Target, a cysteine methyltransferase from an Armatimonadota bacterium: MNLRDHAFDLVRQIPKGKVTSYGDIADALPGRIPARTVGQWMASCPEGVPWWRVVGRDGGLPIARRGPGLAEEQRRRLARERVHWTEDDRVDMARCRWLPP

Starting binder, a nanobody (VHH): EVQLVESGGGLVQAGGSLRLSCAASGFTFSKYLTYWYRQAPGKEREWVAAIYRNGGTSYADSVKGRFTISRDNSKNTVYLQMNSLKPEDTAVYYCNVLDLNSRDGMKEYWGQGTQVTVSS

Structure prediction before any mutation:
């Protein structure tokens, strides 16, 4: 299993209502994979991978840089999964962060 | 009861301008995320613009530089100023409000929409 497929398997394990950071996914993979590389993989992931559950370390939505409306789509999906939000409209990482095994 | 009412749509020639309004009753816009979406015949509804609680804004690439979302808290109204209109902007435009912090999950509200038609 290559690292990209391993990353997708980790992302599939993120529970509904929880999130994981790009760095947390990178840290859970063997080797020294940059968080940026995980971000690239999320942008092109297969159907059925819950890419919206992967967020910035501070609860921000950096996917905005990759296409129009992607952050707004991510926010809407996360809100439907009942994640908690801070007053500055970031995901509340203290409540919602899930670390891969 | 929460209601959103859009107005200001109509027929305009390419290059023209329109200002859409979304008036709210039953809540205060400054406390929520507010969006404009649009839907052309036979197409999926697409995001156009957002205004955040702190007043920050964002836009779809196709409208950036031509459209401006704004909020007037004294009138409890959100606007979409549309300049340099193109036939591709022809759609029903929807006001949408998203409450992220509802304890029972997300609440979202939609208006009934207002038609914008841009002739060539």
């Amino acid at each position: 299993m290559n690292l990209r497929d391993h990353a997708f398997d980790l992302v599939r394990q993120i529970p509904k209502g929880k999130v994981t950071s790009y760095g947390d996914i990178a840290d859970a993979l063997p080797g020294r994979i940059p968080a940026r590389t995980v971000g690239q993989w999320m942008a092109s992931c297969p159907e059925g991978v819950p890419w919206w559950r992967v967020v910035g370390r501070d609860g921000g939505l950096p996917i905005a840089r990759r296409g129009p409306g992607l952050a707004e789509e991510q926010r809407r999906r996360l809100a439907r999964e009942r994640v908690h939000w801070t007053e500055d409209d970031r995901v509340d990482m203290a409540r919602c962060r899930w670390l891969p095994p | 009861e929460v209601q959103l009412v859009e107005s200001g749509g109509g027929l305009v020639q390419a290059g023209g301008s329109l200002r859409l309004s979304c008036a709210a009753s039953g809540f205060t816009f400054s406390k929520y995320l507010t969006y404009w979406y649009r839907q052309a015949p036979g197409k999926e509804r697409e995001w156009v613009a957002a205004i955040y609680r702190n007043g920050g804004t964002s836009y779809a690439d196709s409208v950036k530089g031509r459209f401006t979302i704004s909020r007037d808290n004294s009138k409890n109204t959100v606007y979409l100023q549309m300049n340099s209109l193109k036939p591709e902007d022809t759609a029903v435009y929807y006001c949408n409000v998203l409450d992220l912090n509802s304890r029972d999950g997300m609440k979202e509200y939609w208006g009934q929409g207002t038609q914008v038609t841009v002739s060539s």

The site combines a target helix bearing E72, R75, R76, A79 and R80 with the loop that follows, from R82 to D89. On the helix, binder Y35 and Y52 hydrogen-bond to E72, Y37 and N96 hydrogen-bond to R76, and E108 forms salt bridges with R76 and R80. Binder R53 reaches the loop, L100 lies against target R75 and W85, and W47 covers target P68, G69 and E72. Numbering is sequential along each chain and follows no antibody scheme.

All structures and binding outcomes here are predictions from modelling, and none is measured. Each variant is made from the best design so far, called the reference, and compared with it.

## Variant 1: N96H and M106V

With N96H and M106V, both in CDR3, predicted binding is much weaker. In the reference, N96 hydrogen-bonds to target R76, and M106 rests on target A79 and R80. A bulkier histidine may not reproduce that bond, and valine has less reach than methionine. The variant yields no reliable pose, however, so neither explanation can be checked.

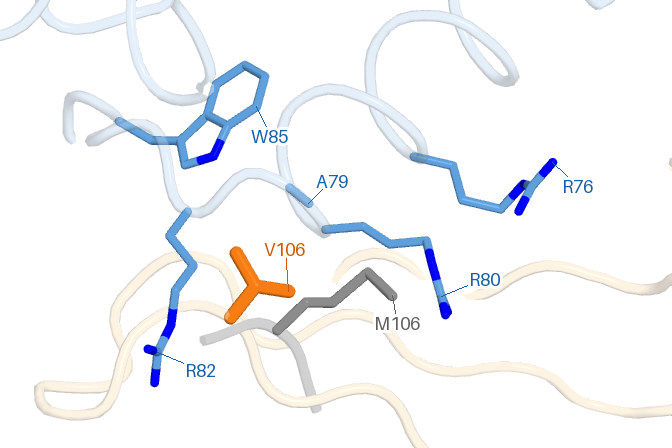
M106V near target A79, R80 and R82, with the old side chain gray, the new one orange and target residues blue. The close-ups each come from a single predicted structure, whose polar contacts are dashed; the discussion ignores those that don't recur across predictions.

## Variant 2: Y35W and N96D

Combining Y35W in CDR1 with N96D in CDR3 gives a large predicted loss. Tryptophan needs more room than Y35 and lacks the hydroxyl that bonds to target E72. Aspartate could in principle pair with target R76, but the modelled complex is too uncertain to show what either new residue does.

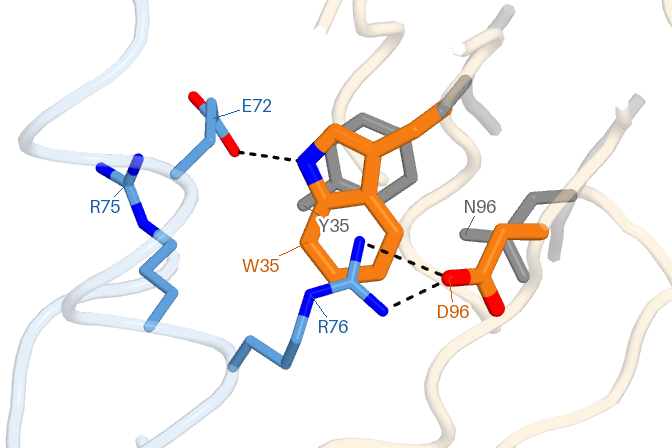
Y35W and N96D with target E72, R75 and R76.

## Variant 3: Y35I and R53K

The variant carrying Y35I in CDR1 and R53K in CDR2 ranks far lower. Isoleucine cannot replace the tyrosine's hydrogen bond to target E72. R53 bonds to the backbone of target T86 and pairs with D89, and lysine keeps its charge without its broad hydrogen-bonding group. With no dependable pose, either substitution could be responsible.

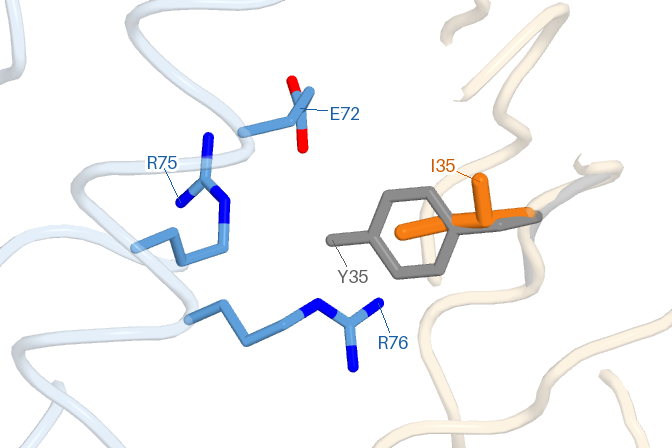
Y35I with target E72, R75 and R76, the variant overlaid on the reference pose.

## Variant 4: S58P and S102G

S58P in CDR2 and S102G in CDR3 bring a predicted gain. Position 58 only grazes target E72 before and after, position 102 has no lasting contact as either residue, and binder R53 loses its bond to the target T86 backbone. The contacts therefore do not explain the gain. Proline restricts a backbone and glycine frees it, so loop shape may be involved. Both substitutions enter the reference.

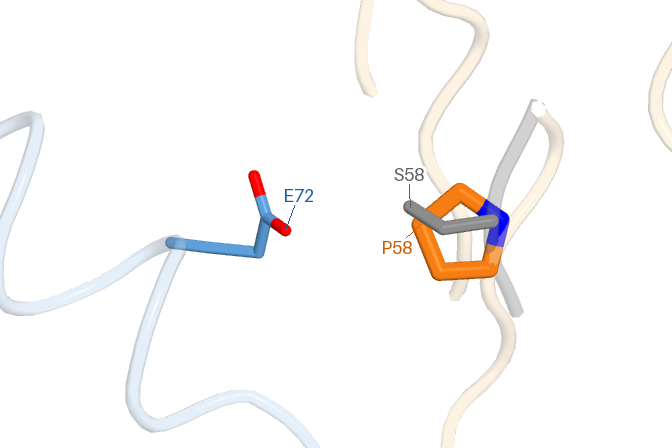
S58P beside target E72.

## Variant 5: Y52R and E108D

Predicted affinity is essentially unchanged by Y52R in CDR2 with E108D in CDR3. R52 trades the tyrosine's hydrogen bond and packing on target E72 for a salt bridge, but sits near the positive target R75. The shorter D108 still pairs with target R76 and no longer with R80. The new attraction may simply offset these costs. Neither substitution is kept.

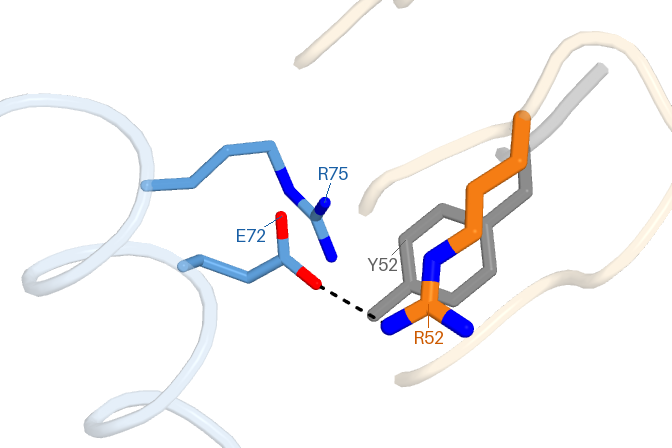
Y52R with target E72 and R75.

## Variant 6: L100E and E108Q

The CDR3 pair L100E and E108Q lowers predicted affinity sharply. L100E puts a charge where leucine lay against target R75 and W85, while E108Q removes the charge that paired with target R76 and R80. Both are plausible costs, although the variant cannot be placed on the target with confidence.

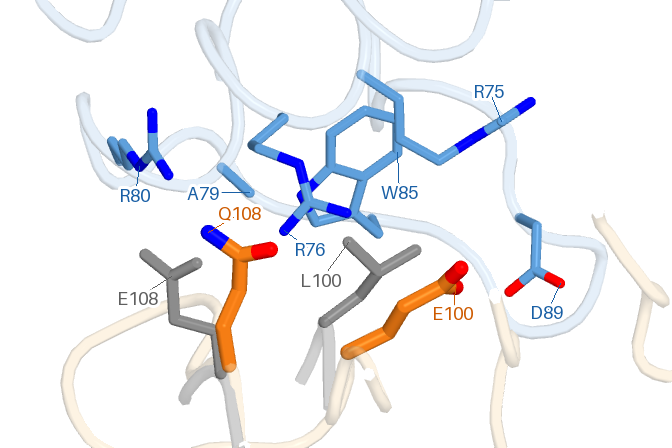
L100E and E108Q overlaid on the reference pose, near target R75, R76, R80 and W85.

## Variant 7: F29I and M106P

With F29I in CDR1 and M106P in CDR3, predicted binding is stronger. Position 29 makes no stable target contact either way, and proline gives up the methionine's packing on target A79 and R80. Elsewhere, binder L98 and K107 settle against A79 and Y52 gains a hydrogen bond to target R75, while binder D61 leaves target P68. Proline may reshape CDR3 so that its neighbours fit better, though its effect cannot be separated from that of F29I. This variant becomes the reference.

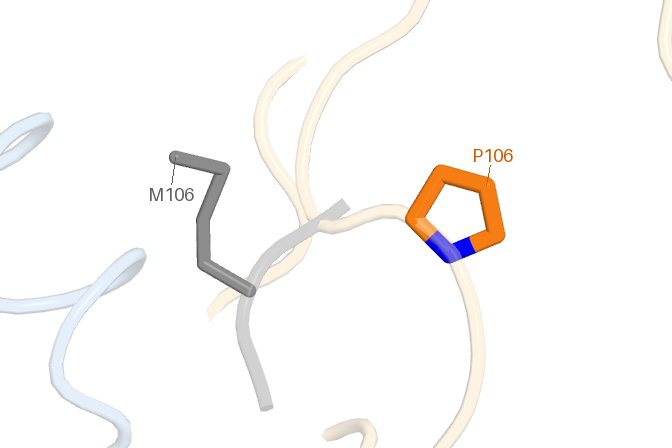
M106P, with the previous binder overlaid on the new pose and no target residue close enough to draw.

## Variant 8: K107F and E108Q

K107F and E108Q, adjacent in CDR3, produce a large predicted loss. K107 lies against target A79 and R82 despite sharing the arginine's charge, whereas F107 finds no steady partner. Q108 merely brushes target R76 and R80, where glutamate formed salt bridges. Both variants containing E108Q fare badly, which suggests that this charge matters, although neither tests it alone.

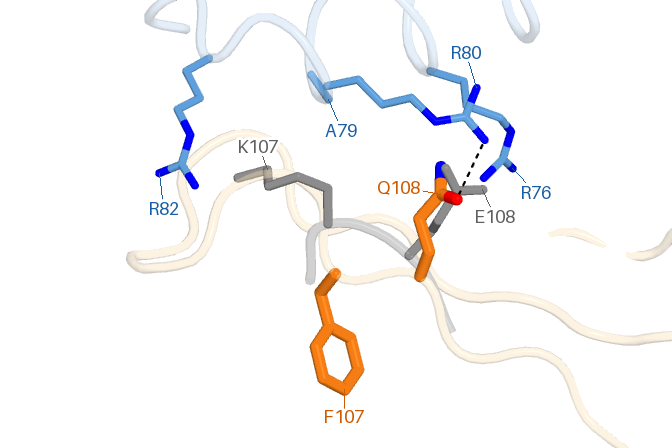
E108Q and K107F with target R76, A79, R80 and R82.

## Variant 9: N96D and G105S

Introducing N96D and G105S into CDR3 makes the design rank lower. D96 turns the hydrogen bond with target R76 into a salt bridge, but binder Y37 and E108 stop packing against that arginine. S105 loses the glycine's light touch on target R82, and binder K107 leaves target A79. A new charge pair apparently need not compensate for looser packing around it.

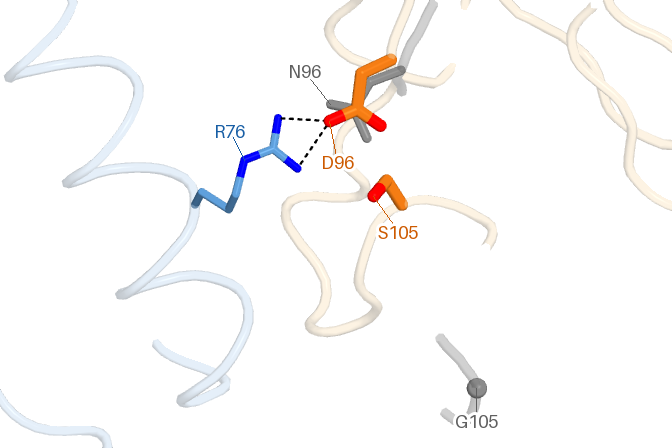
N96D and G105S with target R76.

## Variant 10: L33Q and R103S

L33Q in CDR1 and R103S in CDR3 leave predicted binding about the same. Q33 only skims target R75, where leucine packed, and S103 loses the arginine's hydrogen bonds to target R82 and V83. Binder R53 gains packing on target D89, while K107 slips off target A79. The bonds made by R103 may be worth less than they appear, perhaps because water can replace them. The reference stays.

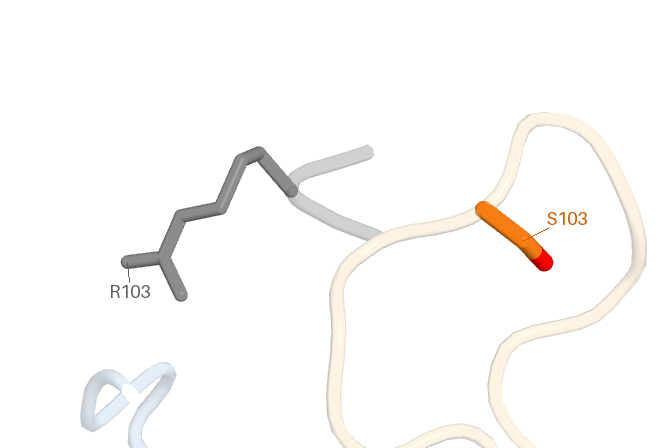
R103S, with the previous binder superimposed on the new pose and no target residue near enough to show.

## Variant 11: L33V and N54S

Predicted affinity is higher with L33V in CDR1 and N54S in CDR2. N54 had no persistent contact, but S54 fits against target D88 and hydrogen-bonds to D89 through both side chain and backbone. Neighbouring R53 regains its bond to the target T86 backbone and packs against D89, which binder L100 releases. V33 hardly reaches target R75, where leucine packed. The smaller side chains may together let CDR2 approach the acidic loop, and both are carried forward.

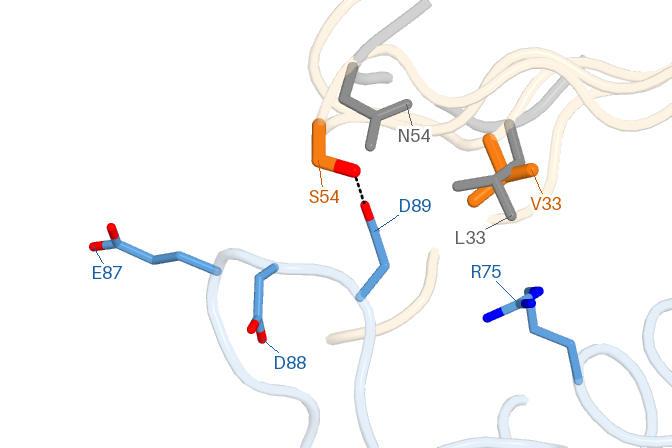
N54S and L33V with target R75, E87, D88 and D89.

## Variant 12: L100F and K107R

After L100F and K107R in CDR3, the design ranks far lower. F100 keeps the leucine's contacts with target R75 and W85 and adds A79, while R107 loses the lysine's hold on A79. Binder L98 stops packing on R75 and R53 on target D89, and a backbone bond to target R82 passes from binder G102 to D104. The larger side chains may be disturbing the surrounding fit.

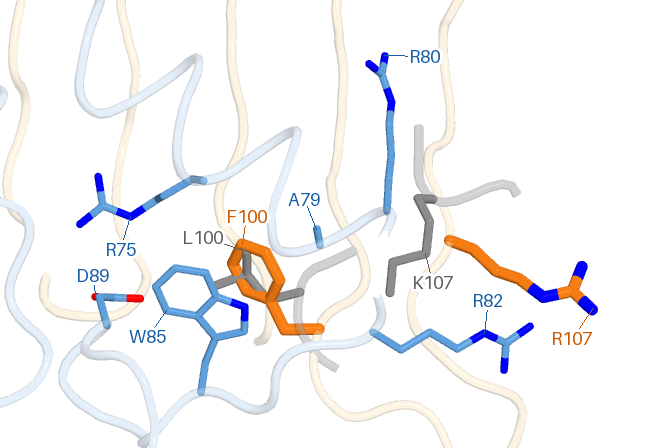
L100F and K107R near target R75, A79, R82 and W85.

## Variant 13: R53Y and R103D

R53Y in CDR2 with R103D in CDR3 makes predicted binding much weaker. Y53 leans on target E87, giving up the T86 backbone bond and the D89 salt bridge. D103 loses contact with target R82, and binder E108 no longer packs against target R76. Since variant 10 tolerates the loss of R103, position 53 is the likelier cause, though aspartate at 103 may carry a cost that serine does not.

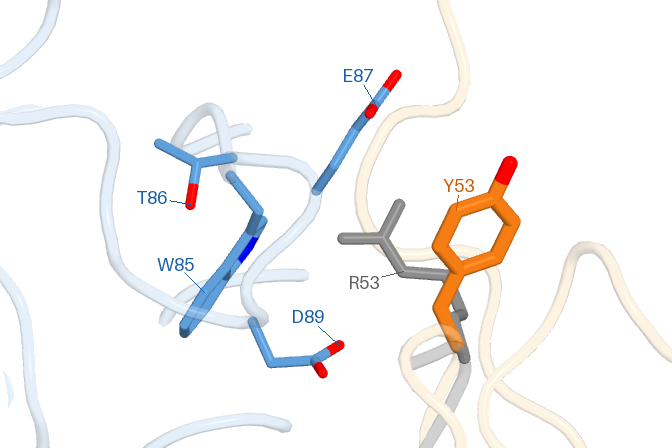
R53Y with target W85, T86, E87 and D89.

## Variant 14: Y52F and R53K

The CDR2 substitutions Y52F and R53K give a predicted loss. F52 preserves the ring's packing on target E72, R75 and D89 but has no hydroxyl to bond with E72 and R75. K53 scarcely meets D89 and makes no bond to target T86. Binder L98 and K107 also lose packing on the helix. Keeping only the ring and the charge seems insufficient here.

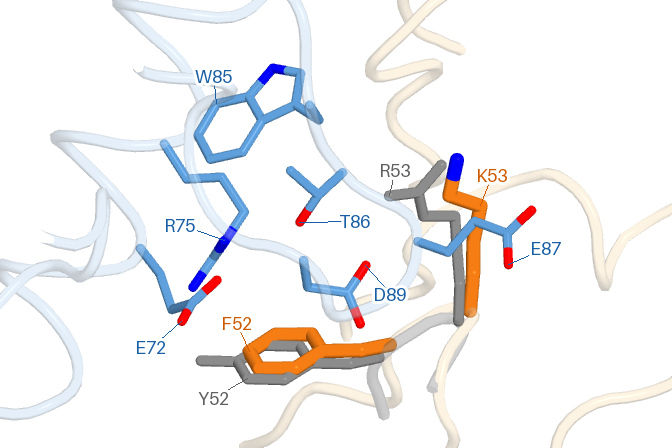
Y52F and R53K near target E72, R75, T86 and D89.

## Variant 15: L98V and L100I

With L98V and L100I in CDR3, predicted affinity is far lower. In the reference, L98 lies across target R75, R76 and A79, and L100 against R75 and W85. Valine and isoleucine remain hydrophobic but branch closer to the backbone, which may spoil this fit. No trustworthy pose is available to confirm it.

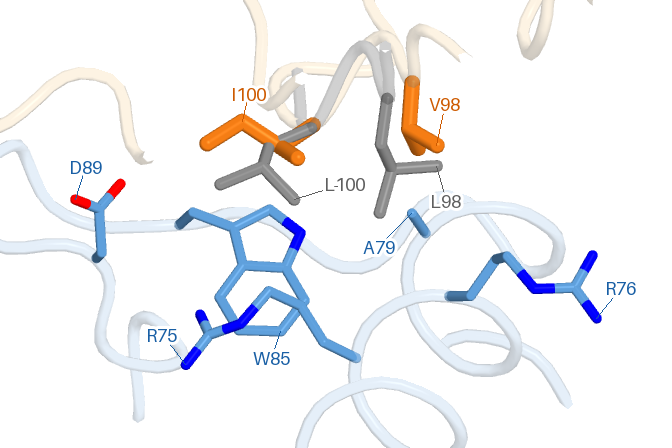
L100I and L98V near target R75, R76, A79 and W85.

## Variant 16: V33I and S54N

V33I in CDR1, together with the reversion S54N in CDR2, ranks lower. I33 restores packing on target R75, but N54 loses the serine's contacts with target D88 and D89. Binder R53 gives up its bond to target T86 and its packing on D89, where binder L100 returns. This mirrors variant 11 and supports a preference for small residues, though the two positions again change together.

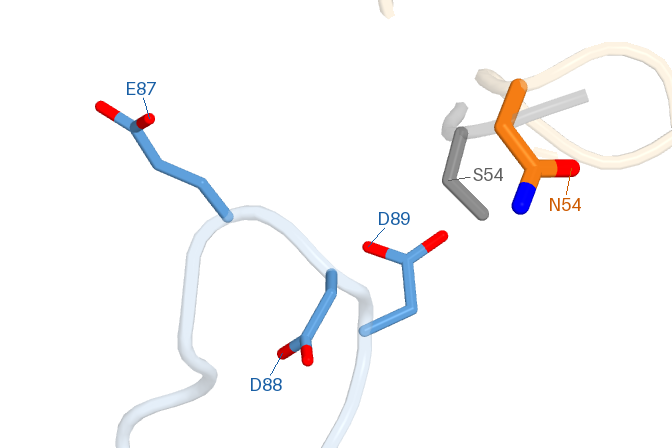
S54N with target E87, D88 and D89.

## Variant 17: S54D and E108R

S54D in CDR2 and E108R in CDR3 cause a large predicted loss. In the reference pose, D54 would face the acidic target D88 and D89, and R108 the basic target R76 and R80. Repulsion at both places is a reasonable inference, but the variant's own placement is uncertain.

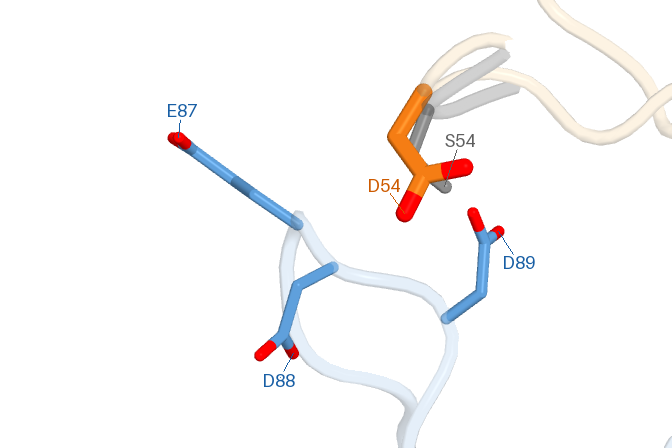
S54D overlaid on the reference pose, with target E87, D88 and D89.

## What the target wants

The best design is variant 11, which carries F29I, L33V, N54S, S58P, S102G and M106P. Its predicted binding is much stronger than that of the starting nanobody, and its interface is modelled with confidence.

Final sequence: EVQLVESGGGLVQAGGSLRLSCAASGFTISKYVTYWYRQAPGKEREWVAAIYRSGGTPYADSVKGRFTISRDNSKNTVYLQMNSLKPEDTAVYYCNVLDLNGRDGPKEYWGQGTQVTVSS

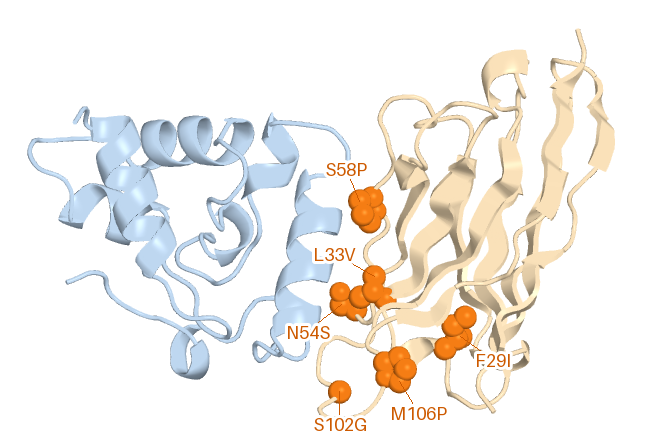
The whole final complex, with the target pale blue, the binder pale orange and side chains that differ from the start as orange spheres.

Because substitutions come in pairs, preferences at single positions are inferences. Against the target helix, the predictions favor tyrosines at binder 35 and 52 to hydrogen-bond with E72, a neutral asparagine at 96 beside R76, and an acid at 108 facing R76 and R80. Binder Y37 and W47 support this patch but are never varied. Leucines at 98 and 100 suit the surface formed by target R75, A79 and W85.

Against the target's acidic loop, the predictions favor arginine at binder 53 and serine at 54, accompanied by a small valine at 33. They also favor P58 with G102 and I29 with P106, possibly through loop shape, while R103 appears replaceable by serine.

The changes they disfavor are placing like charges opposite the target at 54 and 108, neutralizing 108, adding bulk at 107, and altering the shape of the leucines. Even conservative swaps call for caution where a residue's exact reach or hydrogen-bonding group meets the target.